# Antibody Fv mutations against a Serrasalmidae CARD domain-containing protein

The antibody covers a largely helical surface of this Serrasalmidae CARD domain-containing protein, where exposed aromatic side chains lie among charged ones beside a loop. All structures and binding outcomes here come from computation, not measurement.

Target: MVSYLISCCLQSKVFAPKNFVDSIRDQLIQRVSLVMPLADVLKSKEMLQKEAYAIIKAEKTPQDKMRALYDALDTEGRAAKAAFYEALKDQNPHLVKELVNGKIMRNWGQDSACYRKQMLK

Starting Fv: VH: QVQLQQSGAEVKKPGSSVKVSCKASGGTFSEYMMSWVRQAPGQGLEWMGGILLFVDTPNYAQKFQGRVTITADESTSTAYMELSSLRSEDTAVYYCAQGELDKPYIEYWGKGTLVTVSS VL: SYVLTQPPSASGTPGQRVAISCSGSNSNIGKNPVHWYQQLPGAAPKLLIYSFNRRASGVPDRFSGSNSGTSASLAISRLQSEDEADYYCAAANPRTFRYVFGGGTKVTVL

In silico complex, binder last:
Amino acid sequence: MVSYLISCCLQSKVFAPKNFVDSIRDQLIQRVSLVMPLADVLKSKEMLQKEAYAIIKAEKTPQDKMRALYDALDTEGRAAKAAFYEALKDQNPHLVKELVNGKIMRNWGQDSACYRKQMLK
Amino acid sequence: QVQLQQSGAEVKKPGSSVKVSCKASGGTFSEYMMSWVRQAPGQGLEWMGGILLFVDTPNYAQKFQGRVTITADESTSTAYMELSSLRSEDTAVYYCAQGELDKPYIEYWGKGTLVTVSS
Amino acid sequence: SYVLTQPPSASGTPGQRVAISCSGSNSNIGKNPVHWYQQLPGAAPKLLIYSFNRRASGVPDRFSGSNSGTSASLAISRLQSEDEADYYCAAANPRTFRYVFGGGTKVTVL
């Protein structure tokens, strides 16, 4: 019951940078072609270890580079994900705007759907 | 928790422009939408537009498209609304108002800025 | 586009129940949550009810919201003199991120 009400009626803080970055992983894997410029920014800010950078650089495809980048972000945590969001917004501004607008639409639509589910109980 | 401080009252002549500021404190500025809502004397609330701070993207009500410009400065946590080509009908209290991007409602309101347009 | 319609006024005596309607098309009310704002004389609006029936922090339980298809309602039970204010319903369009307010209802406590 509590889990049902939380998942239905409470919205997560999607627009905290860590949560947003986590929520768009699959979209970035498919849609970002230039991964190394993002990794370069993180390395310059000391948010990415040398070993992780080398792994990302060695991957053959942008998709696998992004997967490796996300593995490193998950290890580094909140501050690295915030820095990644800023680099992503700077380097891929149209993609970021599209993804943000999609999340807003979904969250606002879920609020209405959540109310209706409670009314049907 | 969020506090919104607006710039002071202004008296303007028809045809001029006005720029109202709104400084936010508390919370994380980029996680909000800042809206501008006006209220003419004895009238209701009228949403003019807002800015999605997470992506620095303005959005305007159709009535004000072309006359209103909404901007923000993240370094000072301040939003601005500029209304051009002022007319006497633009005399109103102008509120800034803020809501989280993931919520479909406005939660915090400034105290308002009276703009008087006198002929 | 979106229009929200409220009665211009409502009244009651202390202790009574007052209800305010907010009407729109099915696309307004039936698909988008309705929120309610209280504006005391001389003050800025404040959030009262969000998402049809959720009370904002610090709002007494004598304020309640409901919805019936194309109409939403704000109810004030056990009416008190401090409830004399203007009340606005509002909705946000999730496709355009634009807000709309109803015309407002002046509640008078007799």

Numbering is sequential along each chain. Each candidate is compared with the template, the best design so far.

## Heavy-chain p.Lys103Ile

Heavy-chain p.Lys103Ile is predicted to impair binding severely. The lysine's backbone hydrogen-bonds to target Trp108, whereas the mutant cannot be placed reliably. Branching close to the backbone may disturb CDR-H3. The template stays.

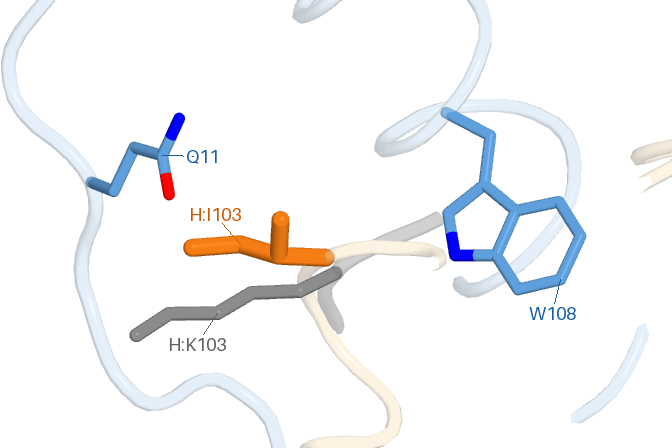
Heavy-chain p.Lys103Ile near target Gln11 and Trp108, with the old side chain gray, the new orange and target residues blue. Dashes in these pictures mark polar contacts in a single prediction; a bond that most other predictions lack is treated as absent in the text.

## Heavy-chain p.Lys103Leu and p.Pro104Met

Heavy-chain p.Lys103Leu with p.Pro104Met leaves predicted binding about level. Leucine trades the backbone bond for packing against target Gln11, Trp108 and Asp111; methionine keeps proline's contact with Trp108 but not Asp111. Gains and losses may cancel, and neither mutation is kept.

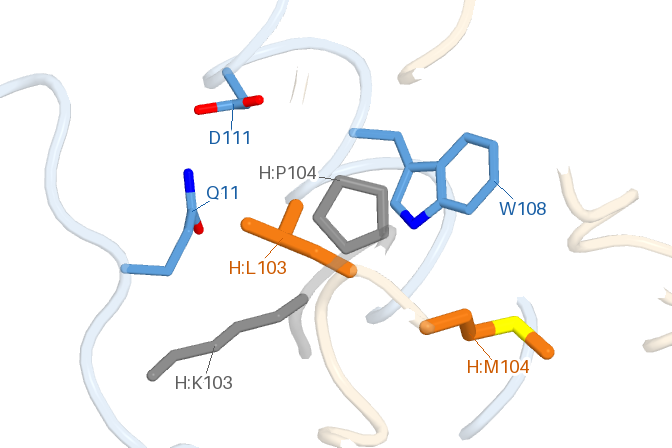
Heavy-chain p.Lys103Leu and p.Pro104Met beside target Gln11, Trp108 and Asp111.

## Heavy-chain p.Leu52Asn

Heavy-chain p.Leu52Asn gives a far better predicted binder and becomes the template. Leucine rests against target Ile104, while asparagine only grazes Val100, Asn101 and Ile104. A compact polar residue may suit this partly polar spot, though the contacts do not explain so large a gain.

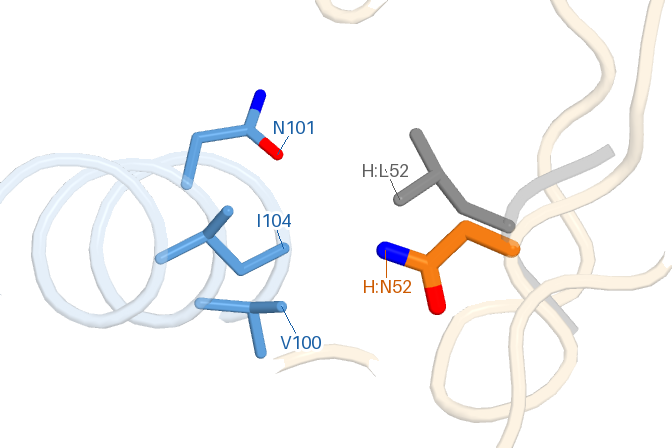
Heavy-chain p.Leu52Asn beside target Val100, Asn101 and Ile104.

## Light-chain p.Ile29Val and p.Pro33Ser

Together, light-chain p.Ile29Val and p.Pro33Ser rank higher, and both are carried forward. Isoleucine has no stable target contact, but valine's backbone hydrogen-bonds to target Arg116. Where proline lies against target Ser112, serine hydrogen-bonds to that residue's backbone and to Asp111. Hydrogen bonding plausibly suits this polar patch, but neither mutation can be credited alone.

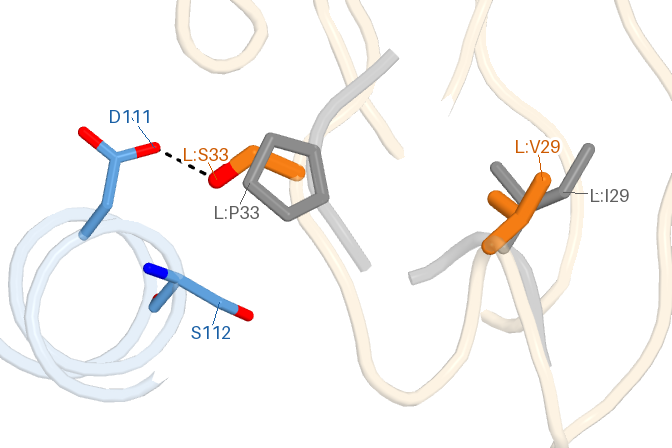
Light-chain p.Ile29Val and p.Pro33Ser, with target Asp111 and Ser112.

## Heavy-chain p.Glu31Trp

Heavy-chain p.Glu31Trp ranks lower and is dropped. Tryptophan retains contact with target Phe15 and Ala16, reaches Pro17 and hydrogen-bonds to the Phe15 backbone. However, it forfeits glutamate's salt bridge to target Lys13, which may matter more than the added packing.

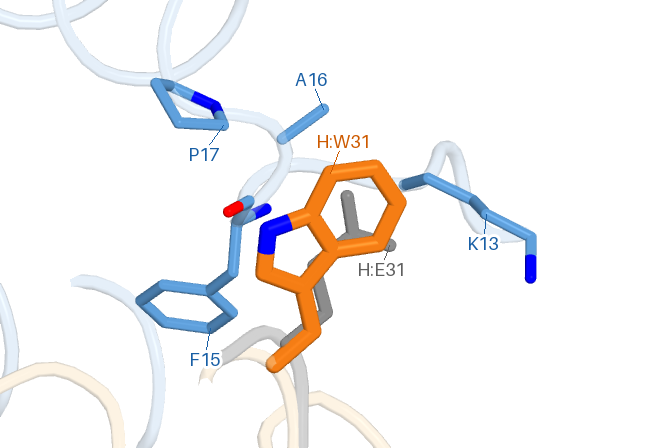
Heavy-chain p.Glu31Trp beside target Lys13, Phe15, Ala16 and Pro17.

## Light-chain p.Lys31Thr

Predicted binding hardly moves with light-chain p.Lys31Thr, so the template stands. The residue keeps its backbone hydrogen bond to target Ser112 and loses that to Arg116. Light-chain Phe52 and Asn67 pick up Arg116, perhaps compensating.

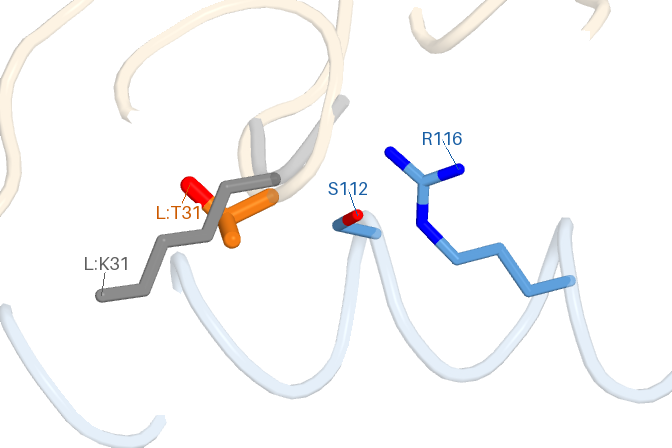
Light-chain p.Lys31Thr beside target Ser112 and Arg116.

## Light-chain p.Arg54Lys

Light-chain p.Arg54Lys ranks about the same and is not adopted. Arginine packs against target Cys9 and hydrogen-bonds to Gln118, while lysine merely brushes Cys9. These contacts appear dispensable.

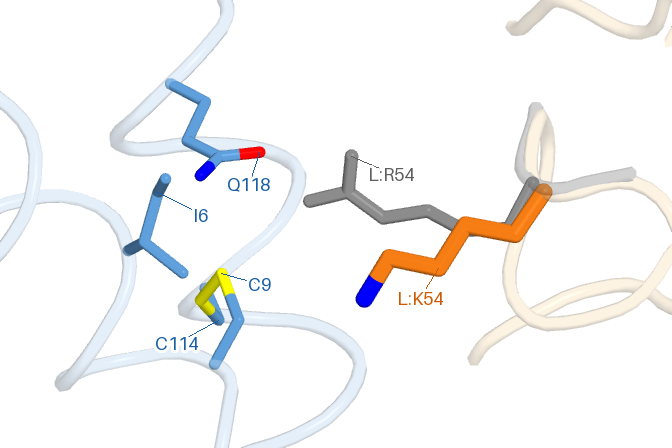
Light-chain p.Arg54Lys near target Cys9 and Gln118.

## Heavy-chain p.Thr57Arg and light-chain p.Tyr99Val

Combining heavy-chain p.Thr57Arg with light-chain p.Tyr99Val makes a poorer predicted binder, and both are discarded. Arginine swaps threonine's faint contact with target Lys97 for one with Asn101. Valine loses tyrosine's packing against target Trp108. Either lost aromatic contact or added positive charge near Lys97 could be responsible.

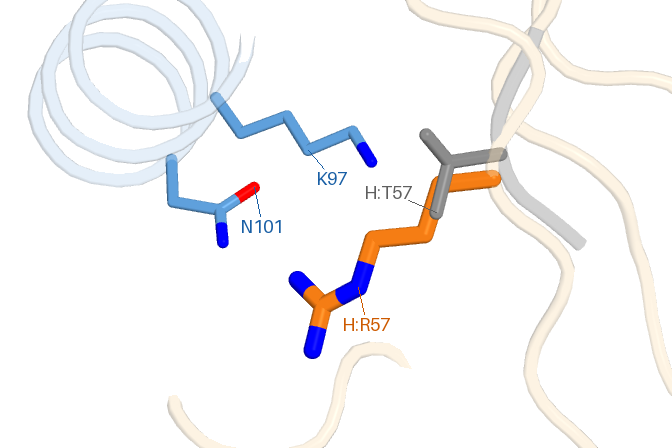
Heavy-chain p.Thr57Arg near target Lys97 and Asn101.

## Heavy-chain p.Asp102Glu

Heavy-chain p.Asp102Glu is predicted to improve binding and joins the template. Aspartate touches target Phe15 and Asn107; glutamate lies along Lys13, Val14 and Phe15, hydrogen-bonding to the backbone of the latter two. The extra methylene probably brings the carboxylate within better reach of this loop.

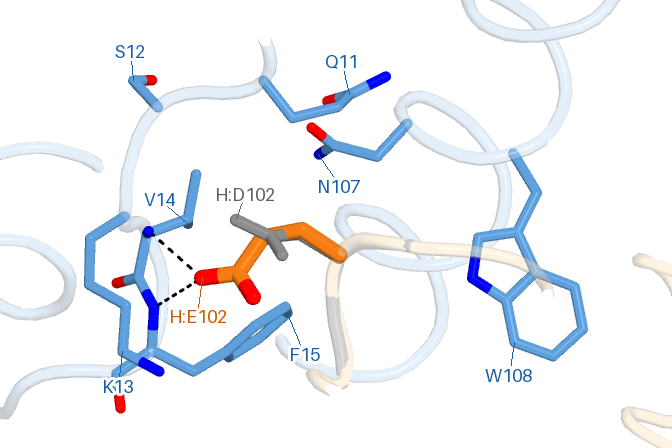
Heavy-chain p.Asp102Glu with target Lys13, Val14, Phe15 and Asn107.

## Light-chain p.Ser33Asn

With light-chain p.Ser33Asn, the ranking is essentially unchanged, and serine stays. Asparagine still hydrogen-bonds to target Asp111 and packs against it and Ser112, but bonds to the backbone of Asp111 instead of Ser112. Either small polar side chain seems to fit.

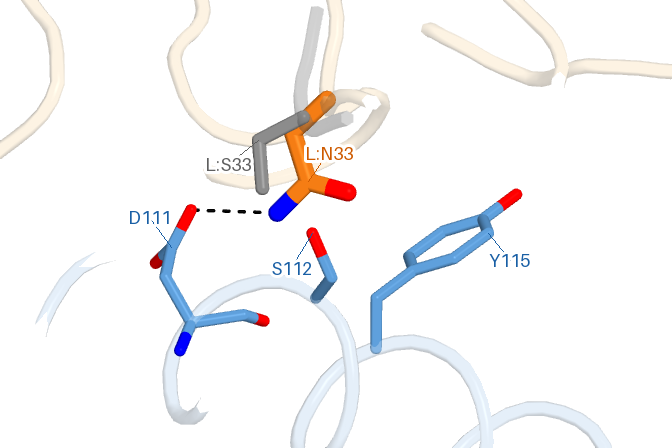
Light-chain p.Ser33Asn beside target Asp111, Ser112 and Tyr115.

## Heavy-chain p.Asn52Gly and light-chain p.Gly30Arg

Heavy-chain p.Asn52Gly plus light-chain p.Gly30Arg ranks far lower and is rejected. Asparagine's slight contacts with target Val100, Asn101 and Ile104 vanish, as does the backbone bond from light-chain Gly30 to target Arg116. The new glycine may loosen CDR-H2, and the new arginine may repel Arg116; their effects cannot be separated.

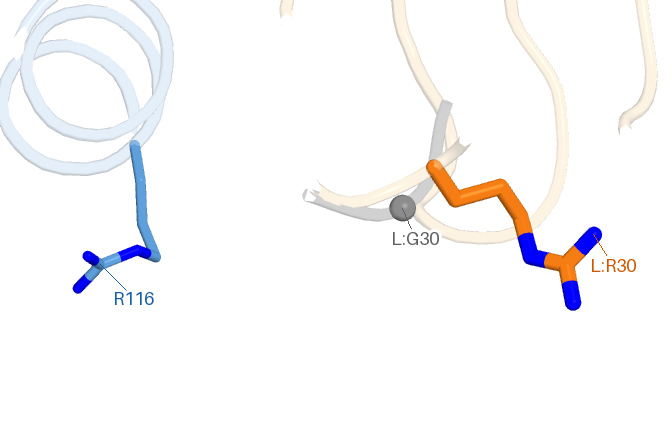
Light-chain p.Gly30Arg near target Arg116.

## Light-chain p.Asn32Leu

Light-chain p.Asn32Leu is neutral for predicted binding and is set aside. Asparagine skims target Ser112 and Arg116, and leucine only Ser112, suggesting that this side chain contributes little.

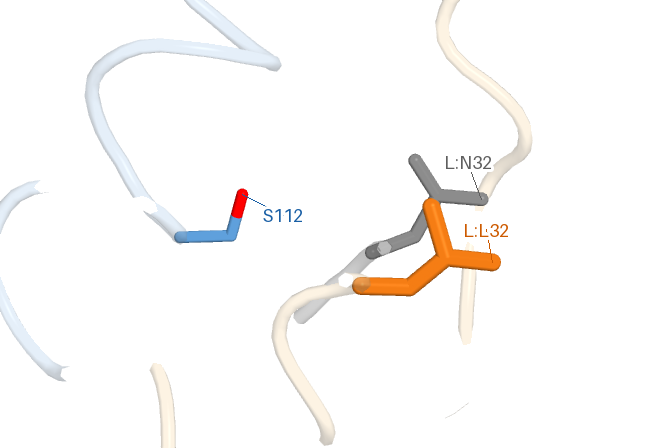
Light-chain p.Asn32Leu near target Ser112.

## Light-chain p.Phe52Leu

The light-chain p.Phe52Leu candidate ranks alongside the template without replacing it. Both residues pack against target Tyr115, so an aromatic ring seems unnecessary here. CDR-L1 loses some hydrogen bonds to target Ser112 and Arg116 without evident cost.

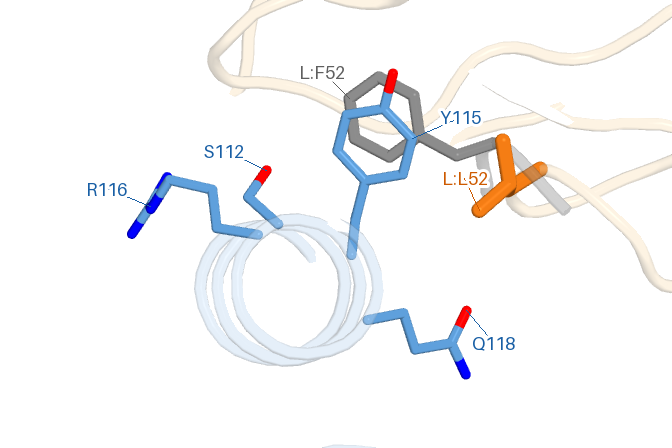
Light-chain p.Phe52Leu with target Ser112, Tyr115 and Arg116.

## Heavy-chain p.Asn52Arg and p.Leu101Val

Heavy-chain p.Asn52Arg with p.Leu101Val is predicted to impair binding greatly; neither is retained. Arginine replaces glancing contacts with a hydrogen bond to target Asn101 and packing against Ile104. Valine preserves leucine's contacts with target Phe15, Ile104 and Trp108. However, heavy-chain Glu102 loses part of its hold on target Val14 and Phe15, so arginine's bulk or valine's branching may shift the loops.

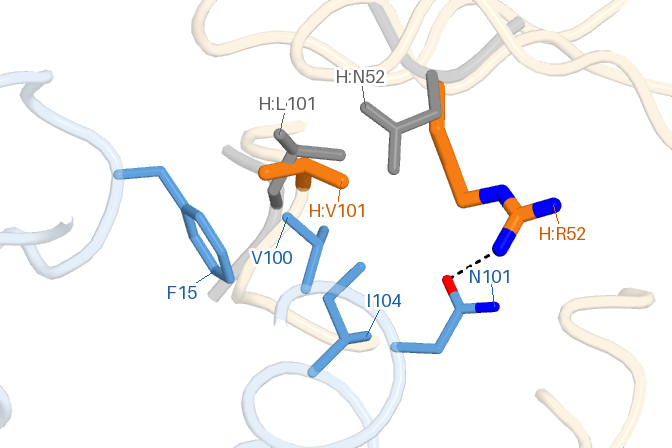
Heavy-chain p.Asn52Arg and p.Leu101Val with target Phe15, Val100, Asn101 and Ile104.

## Light-chain p.Pro94Phe

Light-chain p.Pro94Phe makes no appreciable difference to predicted binding, and proline remains. Both residues contact target Met105 and Trp108; the larger ring also reaches Gly109, apparently to no advantage.

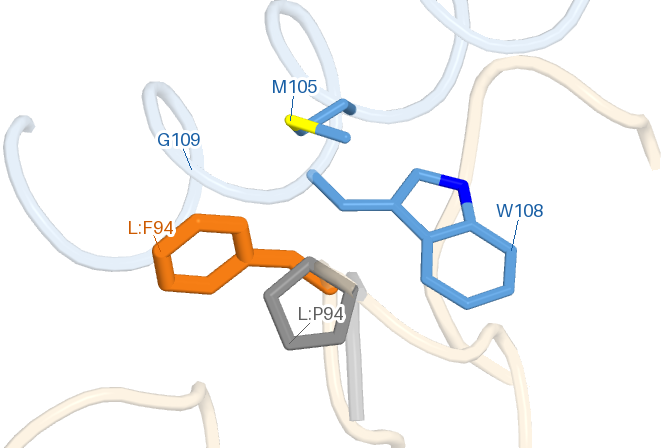
Light-chain p.Pro94Phe beside target Met105, Trp108 and Gly109.

## The final design

The best design carries heavy-chain p.Leu52Asn and p.Asp102Glu with light-chain p.Ile29Val and p.Pro33Ser. It ranks far higher than the start, with a confidently predicted interface.

Final Fv: VH: QVQLQQSGAEVKKPGSSVKVSCKASGGTFSEYMMSWVRQAPGQGLEWMGGINLFVDTPNYAQKFQGRVTITADESTSTAYMELSSLRSEDTAVYYCAQGELEKPYIEYWGKGTLVTVSS VL: SYVLTQPPSASGTPGQRVAISCSGSNSNVGKNSVHWYQQLPGAAPKLLIYSFNRRASGVPDRFSGSNSGTSASLAISRLQSEDEADYYCAAANPRTFRYVFGGGTKVTVL

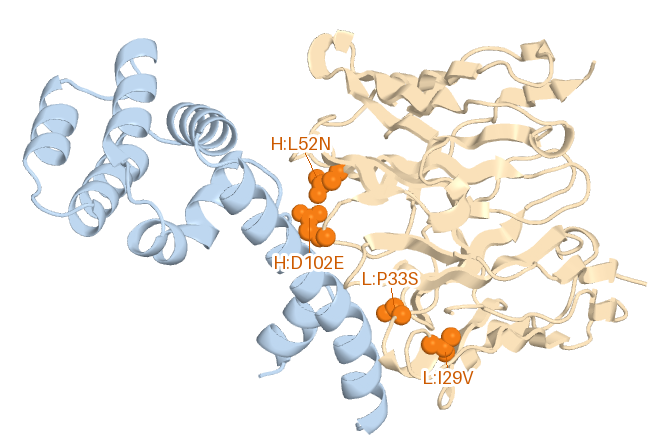
The final complex, with the target pale blue, the binder pale orange and side chains differing from the start as orange spheres.

## What the target wants from a binder

The predictions favor hydrophobic cover for the target's aromatic residues. Heavy-chain Phe54 and Leu101 meet target Phe15, with Phe54 also reaching Phe20 and Tyr85. Heavy-chain Pro104 and light-chain Ala92, Pro94 and Phe97 surround target Trp108, while light-chain position 52 covers target Tyr115 with phenylalanine or leucine.

Among polar residues, they favor glutamate at heavy-chain 31 for target Lys13, and at heavy-chain 102 for the adjoining loop backbone. Asparagine is the preferred residue tried at heavy-chain 52, and serine or asparagine at light-chain 33 suits target Asp111.

They disfavor isoleucine at heavy-chain 103 and tryptophan at heavy-chain 31. Glycine or arginine at heavy-chain 52, arginine at heavy-chain 57 or light-chain 30, and valine at heavy-chain 101 or light-chain 99 warrant caution, though each is tested only in a pair. Extra contacts alone do not ensure better predicted binding.